Engineer: The target is a MarR family DNA-binding transcriptional regulator from Verrucomicrobiota: MMPNRRPISKSQYESLAAFRFSLRKFLRFSEEAAGAAGLTPQQHQALLAIKGFPGRDYVTIGELAERLQIKHHSAVGLVDRLVLEKLVQRVASAEDRRCVNIRLTSRGEAVLEELSALHREQLRRIGPELSTLLQGLGQ

The starting binder is a nanobody: DVQLVESGGGVVQPGGSLRLSCVASGYISRFFATGWYRQAPGKEREKVAHILLRGFTNYADSAKGRFTISRDESKNTVYLQMNSLRPEDTAAYYCRALDMDNGRTYWGQGTLVTVSS

How does it sit?

Analyst: All structures and binding effects here come from computation, and none is an experimental measurement. Numbering runs sequentially along each chain, without an antibody scheme.

The nanobody lies across a helical surface. In CDR1, its F32 rests against target F29, E32, A33 and L118. In CDR2, the backbone from L53 through F56 hydrogen-bonds to target E114, while H50, L52, F56 and N58 cover the patch around target A36 and A37. Binder R54 forms a salt bridge with target E113, and in CDR3, R96 and D101 pair with target E32 and R125, respectively. This design is our reference until a better one replaces it.

Engineer: The opening round makes the binder swaps H50L, G55Y and T105E. What happens?

Analyst: The set is predicted to impair binding severely. In the reference, H50 leans on target A36, G55 bonds through its backbone to target E114, and T105 has no lasting partner. The variant cannot be placed reliably. Tyrosine may crowd the CDR2 turn, but no swap is isolated.

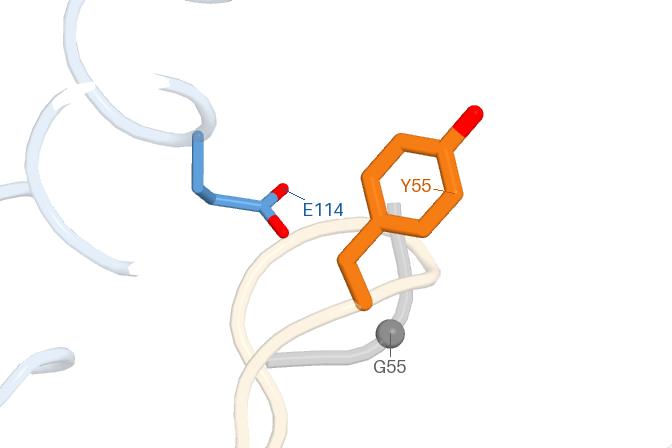
G55Y overlaid on the earlier pose near target E114, with the old side chain gray, the new one orange and the target blue. The close-ups each come from a single predicted structure, whose polar contacts are dashed; the discussion ignores those that don't recur across predictions.

Engineer: What about R54W alone?

Analyst: It is a far poorer predicted binder, with no dependable pose. Arginine pairs with target E113 and lies against E114. Tryptophan removes a like-charge approach to target R120, but losing the salt bridge or adding a rigid ring probably costs more.

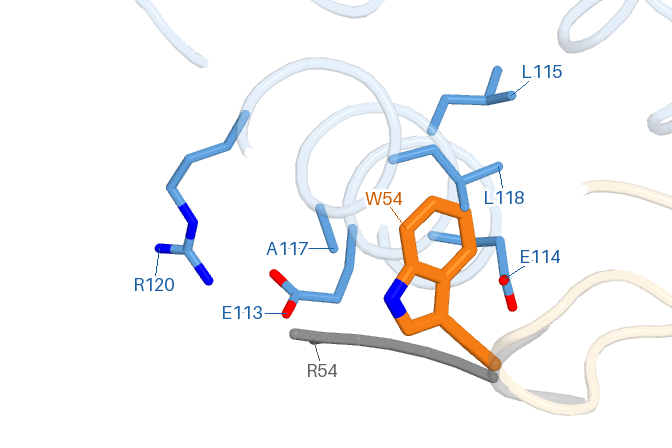
R54W overlaid on the earlier pose, with target E113, E114, L118 and R120.

Engineer: And F32S, N58M and M100L together?

Analyst: They are expected to hurt. Serine gives up the broad contact of F32 and only grazes target L118. M58 brushes target A37 and its surroundings, where asparagine rested against A37, and L100 meets target L118 instead of E121 and R125. The pose shifts too. Lost aromatic packing is a plausible cause, though the swaps cannot be separated.

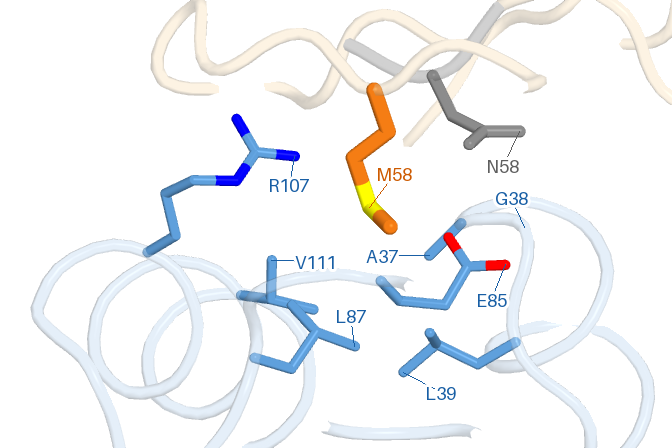
N58M among target A37, L39, E85, L87, R107 and V111.

Engineer: How do F32L, L53G and F56P fare?

Analyst: They are predicted to impair binding greatly, and no convincing pose emerges. Both rings go, including the one spanning target A37, R107, A110, V111 and E114. Proline also lacks a backbone NH, so it may disrupt the bonding around target E114.

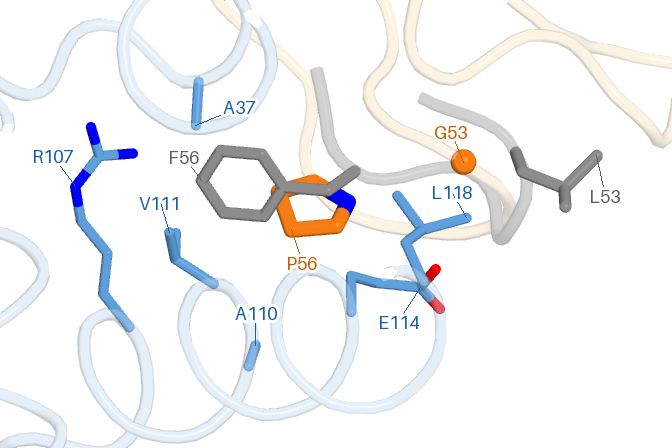
F56P and L53G with target A37, R107, A110, V111, E114 and L118.

Engineer: What comes of F32M, L52E and T57I?

Analyst: This is a much poorer predicted binder, and its placement is uncertain. L52 normally touches target A36, A37 and E114, so glutamate would put a negative charge beside methyl groups and another carboxylate. That looks unfavorable, but F32 also loses its ring, and the effect of replacing T57, which skims target R107, is unknown.

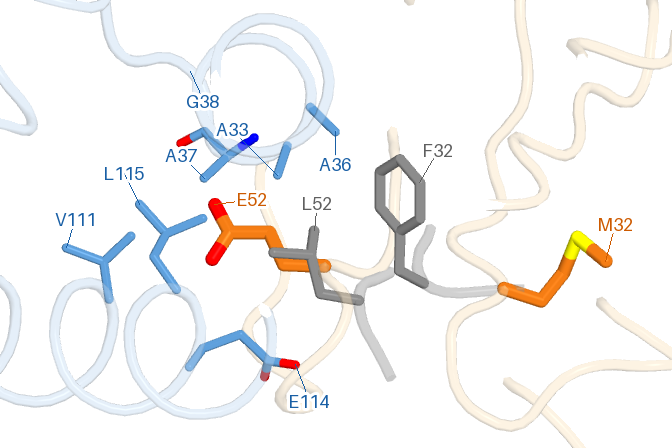
L52E and F32M overlaid on the earlier pose, near target A33, A36, A37 and E114.

Engineer: And L52Y by itself?

Analyst: It is expected to hurt badly. Tyrosine gains a hydrogen bond to target E114 and reaches L118, but leaves A37, and the nanobody sits differently. The ring is probably too large for the space leucine fills.

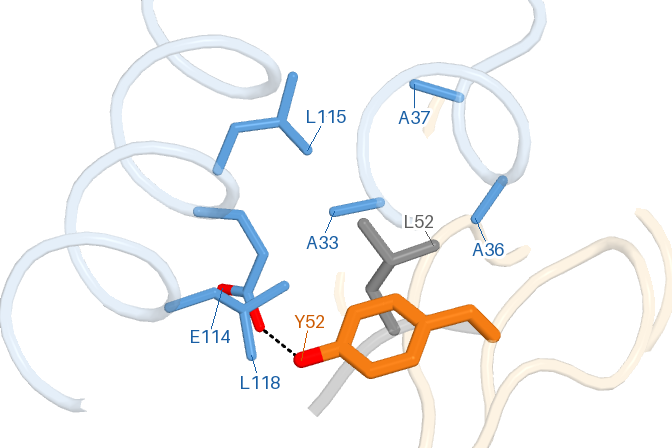
L52Y with target A36, A37, E114 and L118.

Engineer: This round combines F56V, T57I and N58D. How does it compare?

Analyst: It is predicted to improve binding and becomes the reference, so all three swaps carry forward. Valine covers less than phenylalanine but keeps target A110 and E114, including the backbone bond. I57 makes a backbone hydrogen bond to target R107, which threonine only skimmed, and D58 trades contact with target A37 for a salt bridge to R107. Nearby, binder H50 moves onto target A37, while binder A33 and L98 take up target A36. Engaging R107 plausibly explains the gain, though the credit belongs to the set.

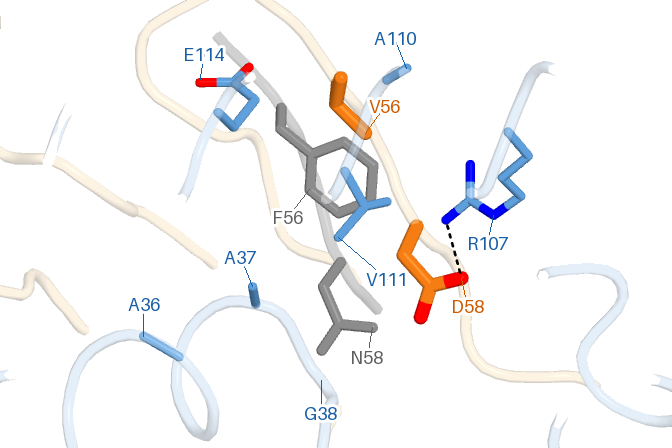
F56V and N58D with target A37, R107, A110 and E114.

Engineer: From there, what do L52N, V56A and T105N do?

Analyst: They are expected to hurt greatly, leaving no trustworthy pose. L52 lies against target A37 and E114, and V56 against A110 and E114, so a polar residue and a smaller one probably thin that packing. T105 has only a glancing contact with target E32 to lose.

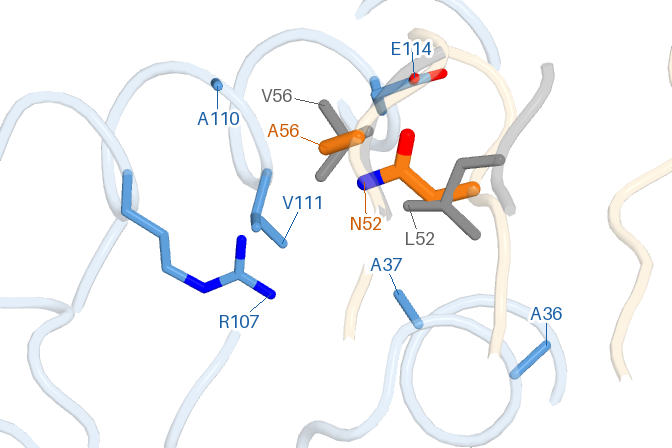
L52N and V56A overlaid on the earlier pose, near target A37, A110 and E114.

Engineer: What about F32I, L52T and G55D?

Analyst: The result is a far poorer predicted binder with no settled placement. In this reference, F32 nestles among target A33, E114, L115 and L118. Branched replacements at 32 and 52 may fit poorly, and D55 would bring negative charge to where glycine bonds with target E114. Any of these could contribute.

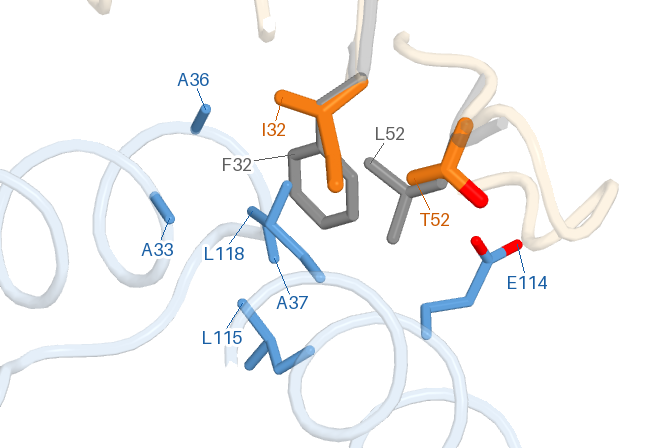
F32I and L52T overlaid on the earlier pose, near target A33, A37, E114, L115 and L118.

Engineer: And V56S, D101Y and N102S?

Analyst: Together they are predicted to impair binding sharply. S56 adds a hydrogen bond to target E114 but loses A110. Y101 keeps the backbone bond to target R125 without aspartate's complementary charge, and S102 loses a faint touch on target F29. These modest changes do not fully explain so large a drop.

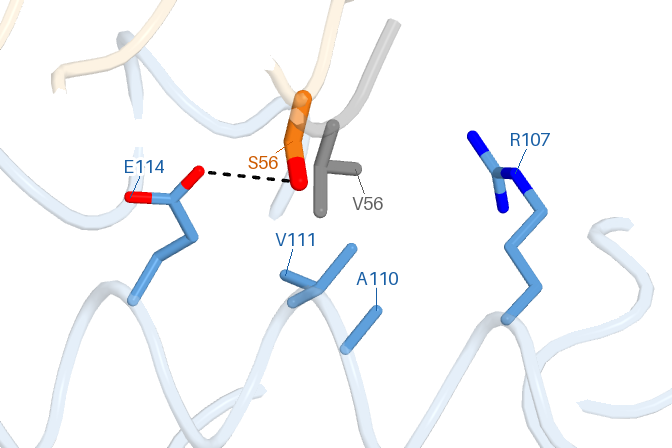
V56S with target R107, A110, V111 and E114.

Engineer: What does L53G do alone?

Analyst: It is expected to hurt. The backbone bond to target E114 survives, so the contacts offer no explanation. Glycine may make the loop more flexible and costlier to hold in place.

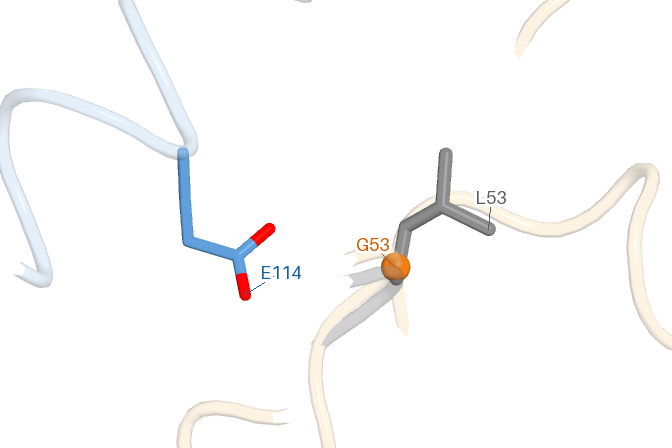
L53G beside target E114.

Engineer: How about G103S in CDR3?

Analyst: Predicted binding is essentially unchanged, and the swap is not kept. Glycine lightly brushes target F29 and E32, whereas serine hydrogen-bonds to E32. Meanwhile, binder A33 loses contact with target A36. The new bond may merely offset that loss or the cost of displacing water.

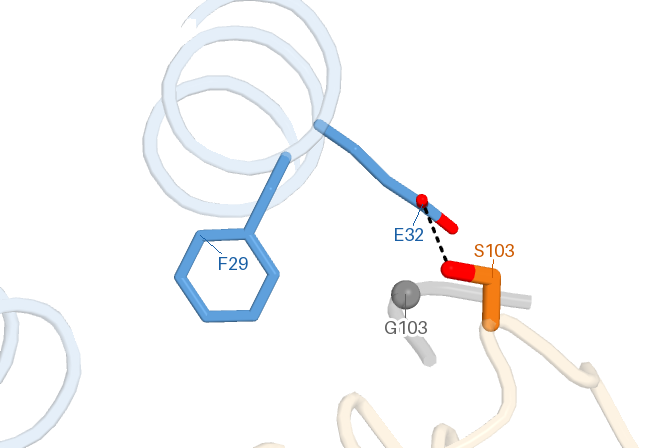
G103S with target F29 and E32.

Engineer: And V56S on its own?

Analyst: It is a poorer predicted binder. Serine again gains a bond to target E114 and gives up A110, suggesting that nonpolar contact is worth more here. The drop is smaller than with D101Y and N102S included, so one or both probably added harm in that round.

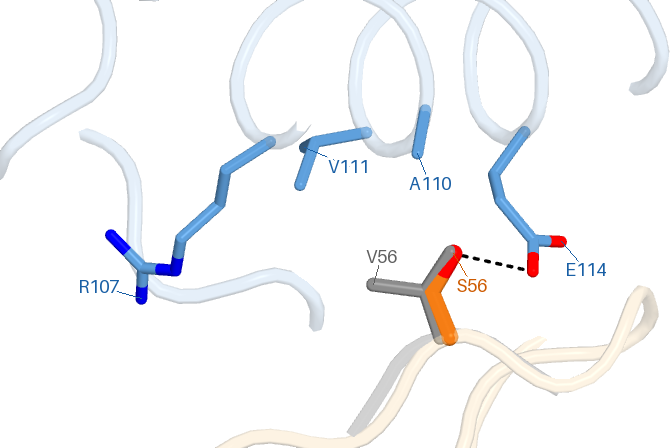
V56S beside target R107, A110, V111 and E114.

Engineer: What happens with G55N?

Analyst: It is predicted to impair binding severely. The backbone bond to target E114 disappears, asparagine finds no stable partner, and the pose shifts, taking binder H50 off target A37. The turn probably needs glycine's small size or backbone freedom, which also fits the rounds containing G55Y and G55D.

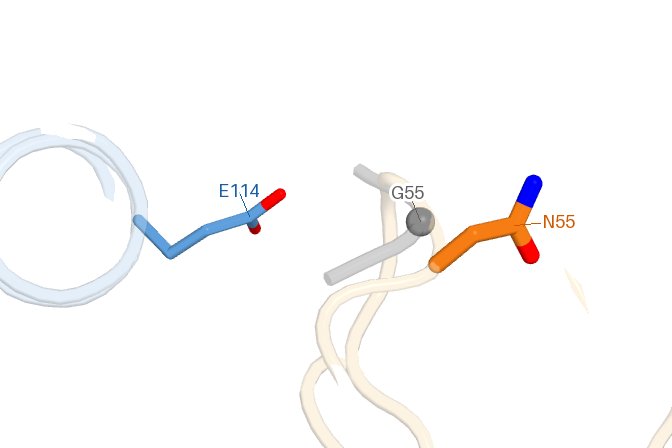
G55N beside target E114.

Engineer: And M100R?

Analyst: It is expected to help, and it is kept in the new reference. Methionine only grazes target F29 and L118, and arginine does the same while just reaching Q122. A long polar side chain may suit this spot better, but such light contacts do not establish the reason.

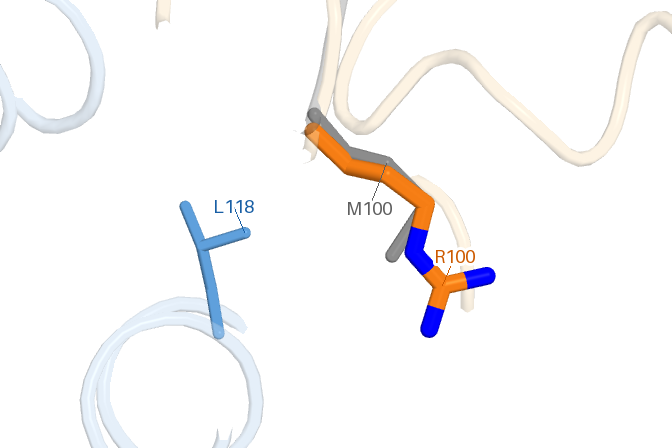
M100R beside target L118.

Engineer: Which design comes out best overall?

Analyst: The one carrying F56V, T57I, N58D and M100R, a far better predicted binder than the start, with a confidently modelled interface: DVQLVESGGGVVQPGGSLRLSCVASGYISRFFATGWYRQAPGKEREKVAHILLRGVIDYADSAKGRFTISRDESKNTVYLQMNSLRPEDTAAYYCRALDRDNGRTYWGQGTLVTVSS

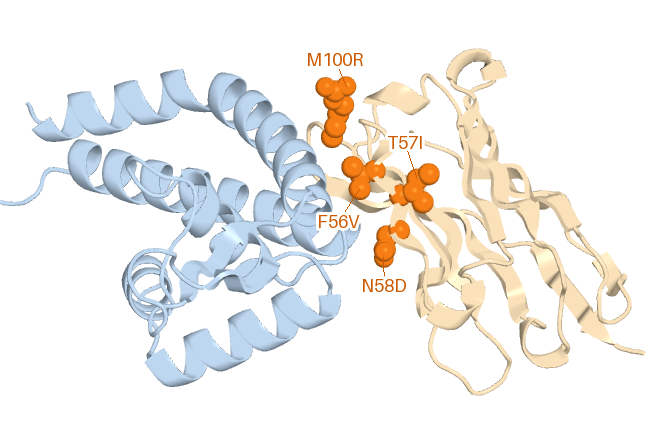
The whole final complex, with the target pale blue, the binder pale orange and side chains that differ from the start as orange spheres.

Engineer: So what does this target want from a binder?

Analyst: The predictions favor a CDR2 backbone that cradles target E114 from positions 53 through 56, with leucine rather than glycine at 53 and glycine at 55. Around it, they favor fitted nonpolar side chains: L52 against target A37, V56 against target A110, and F32 among target A33, A37, L115 and L118, although F32 is never swapped alone.

They also favor complementary charges, with binder R54 facing target E113, D58 facing target R107 and D101 facing target R125. V56, I57 and D58 are supported as a group, and arginine is preferred to methionine at 100.

The changes to avoid are a side chain at 55, tryptophan at 54, a bulky ring or probably a polar residue at 52, and serine at 56. An extra hydrogen bond to target E114 brings no predicted gain when it comes at the expense of the packing around it.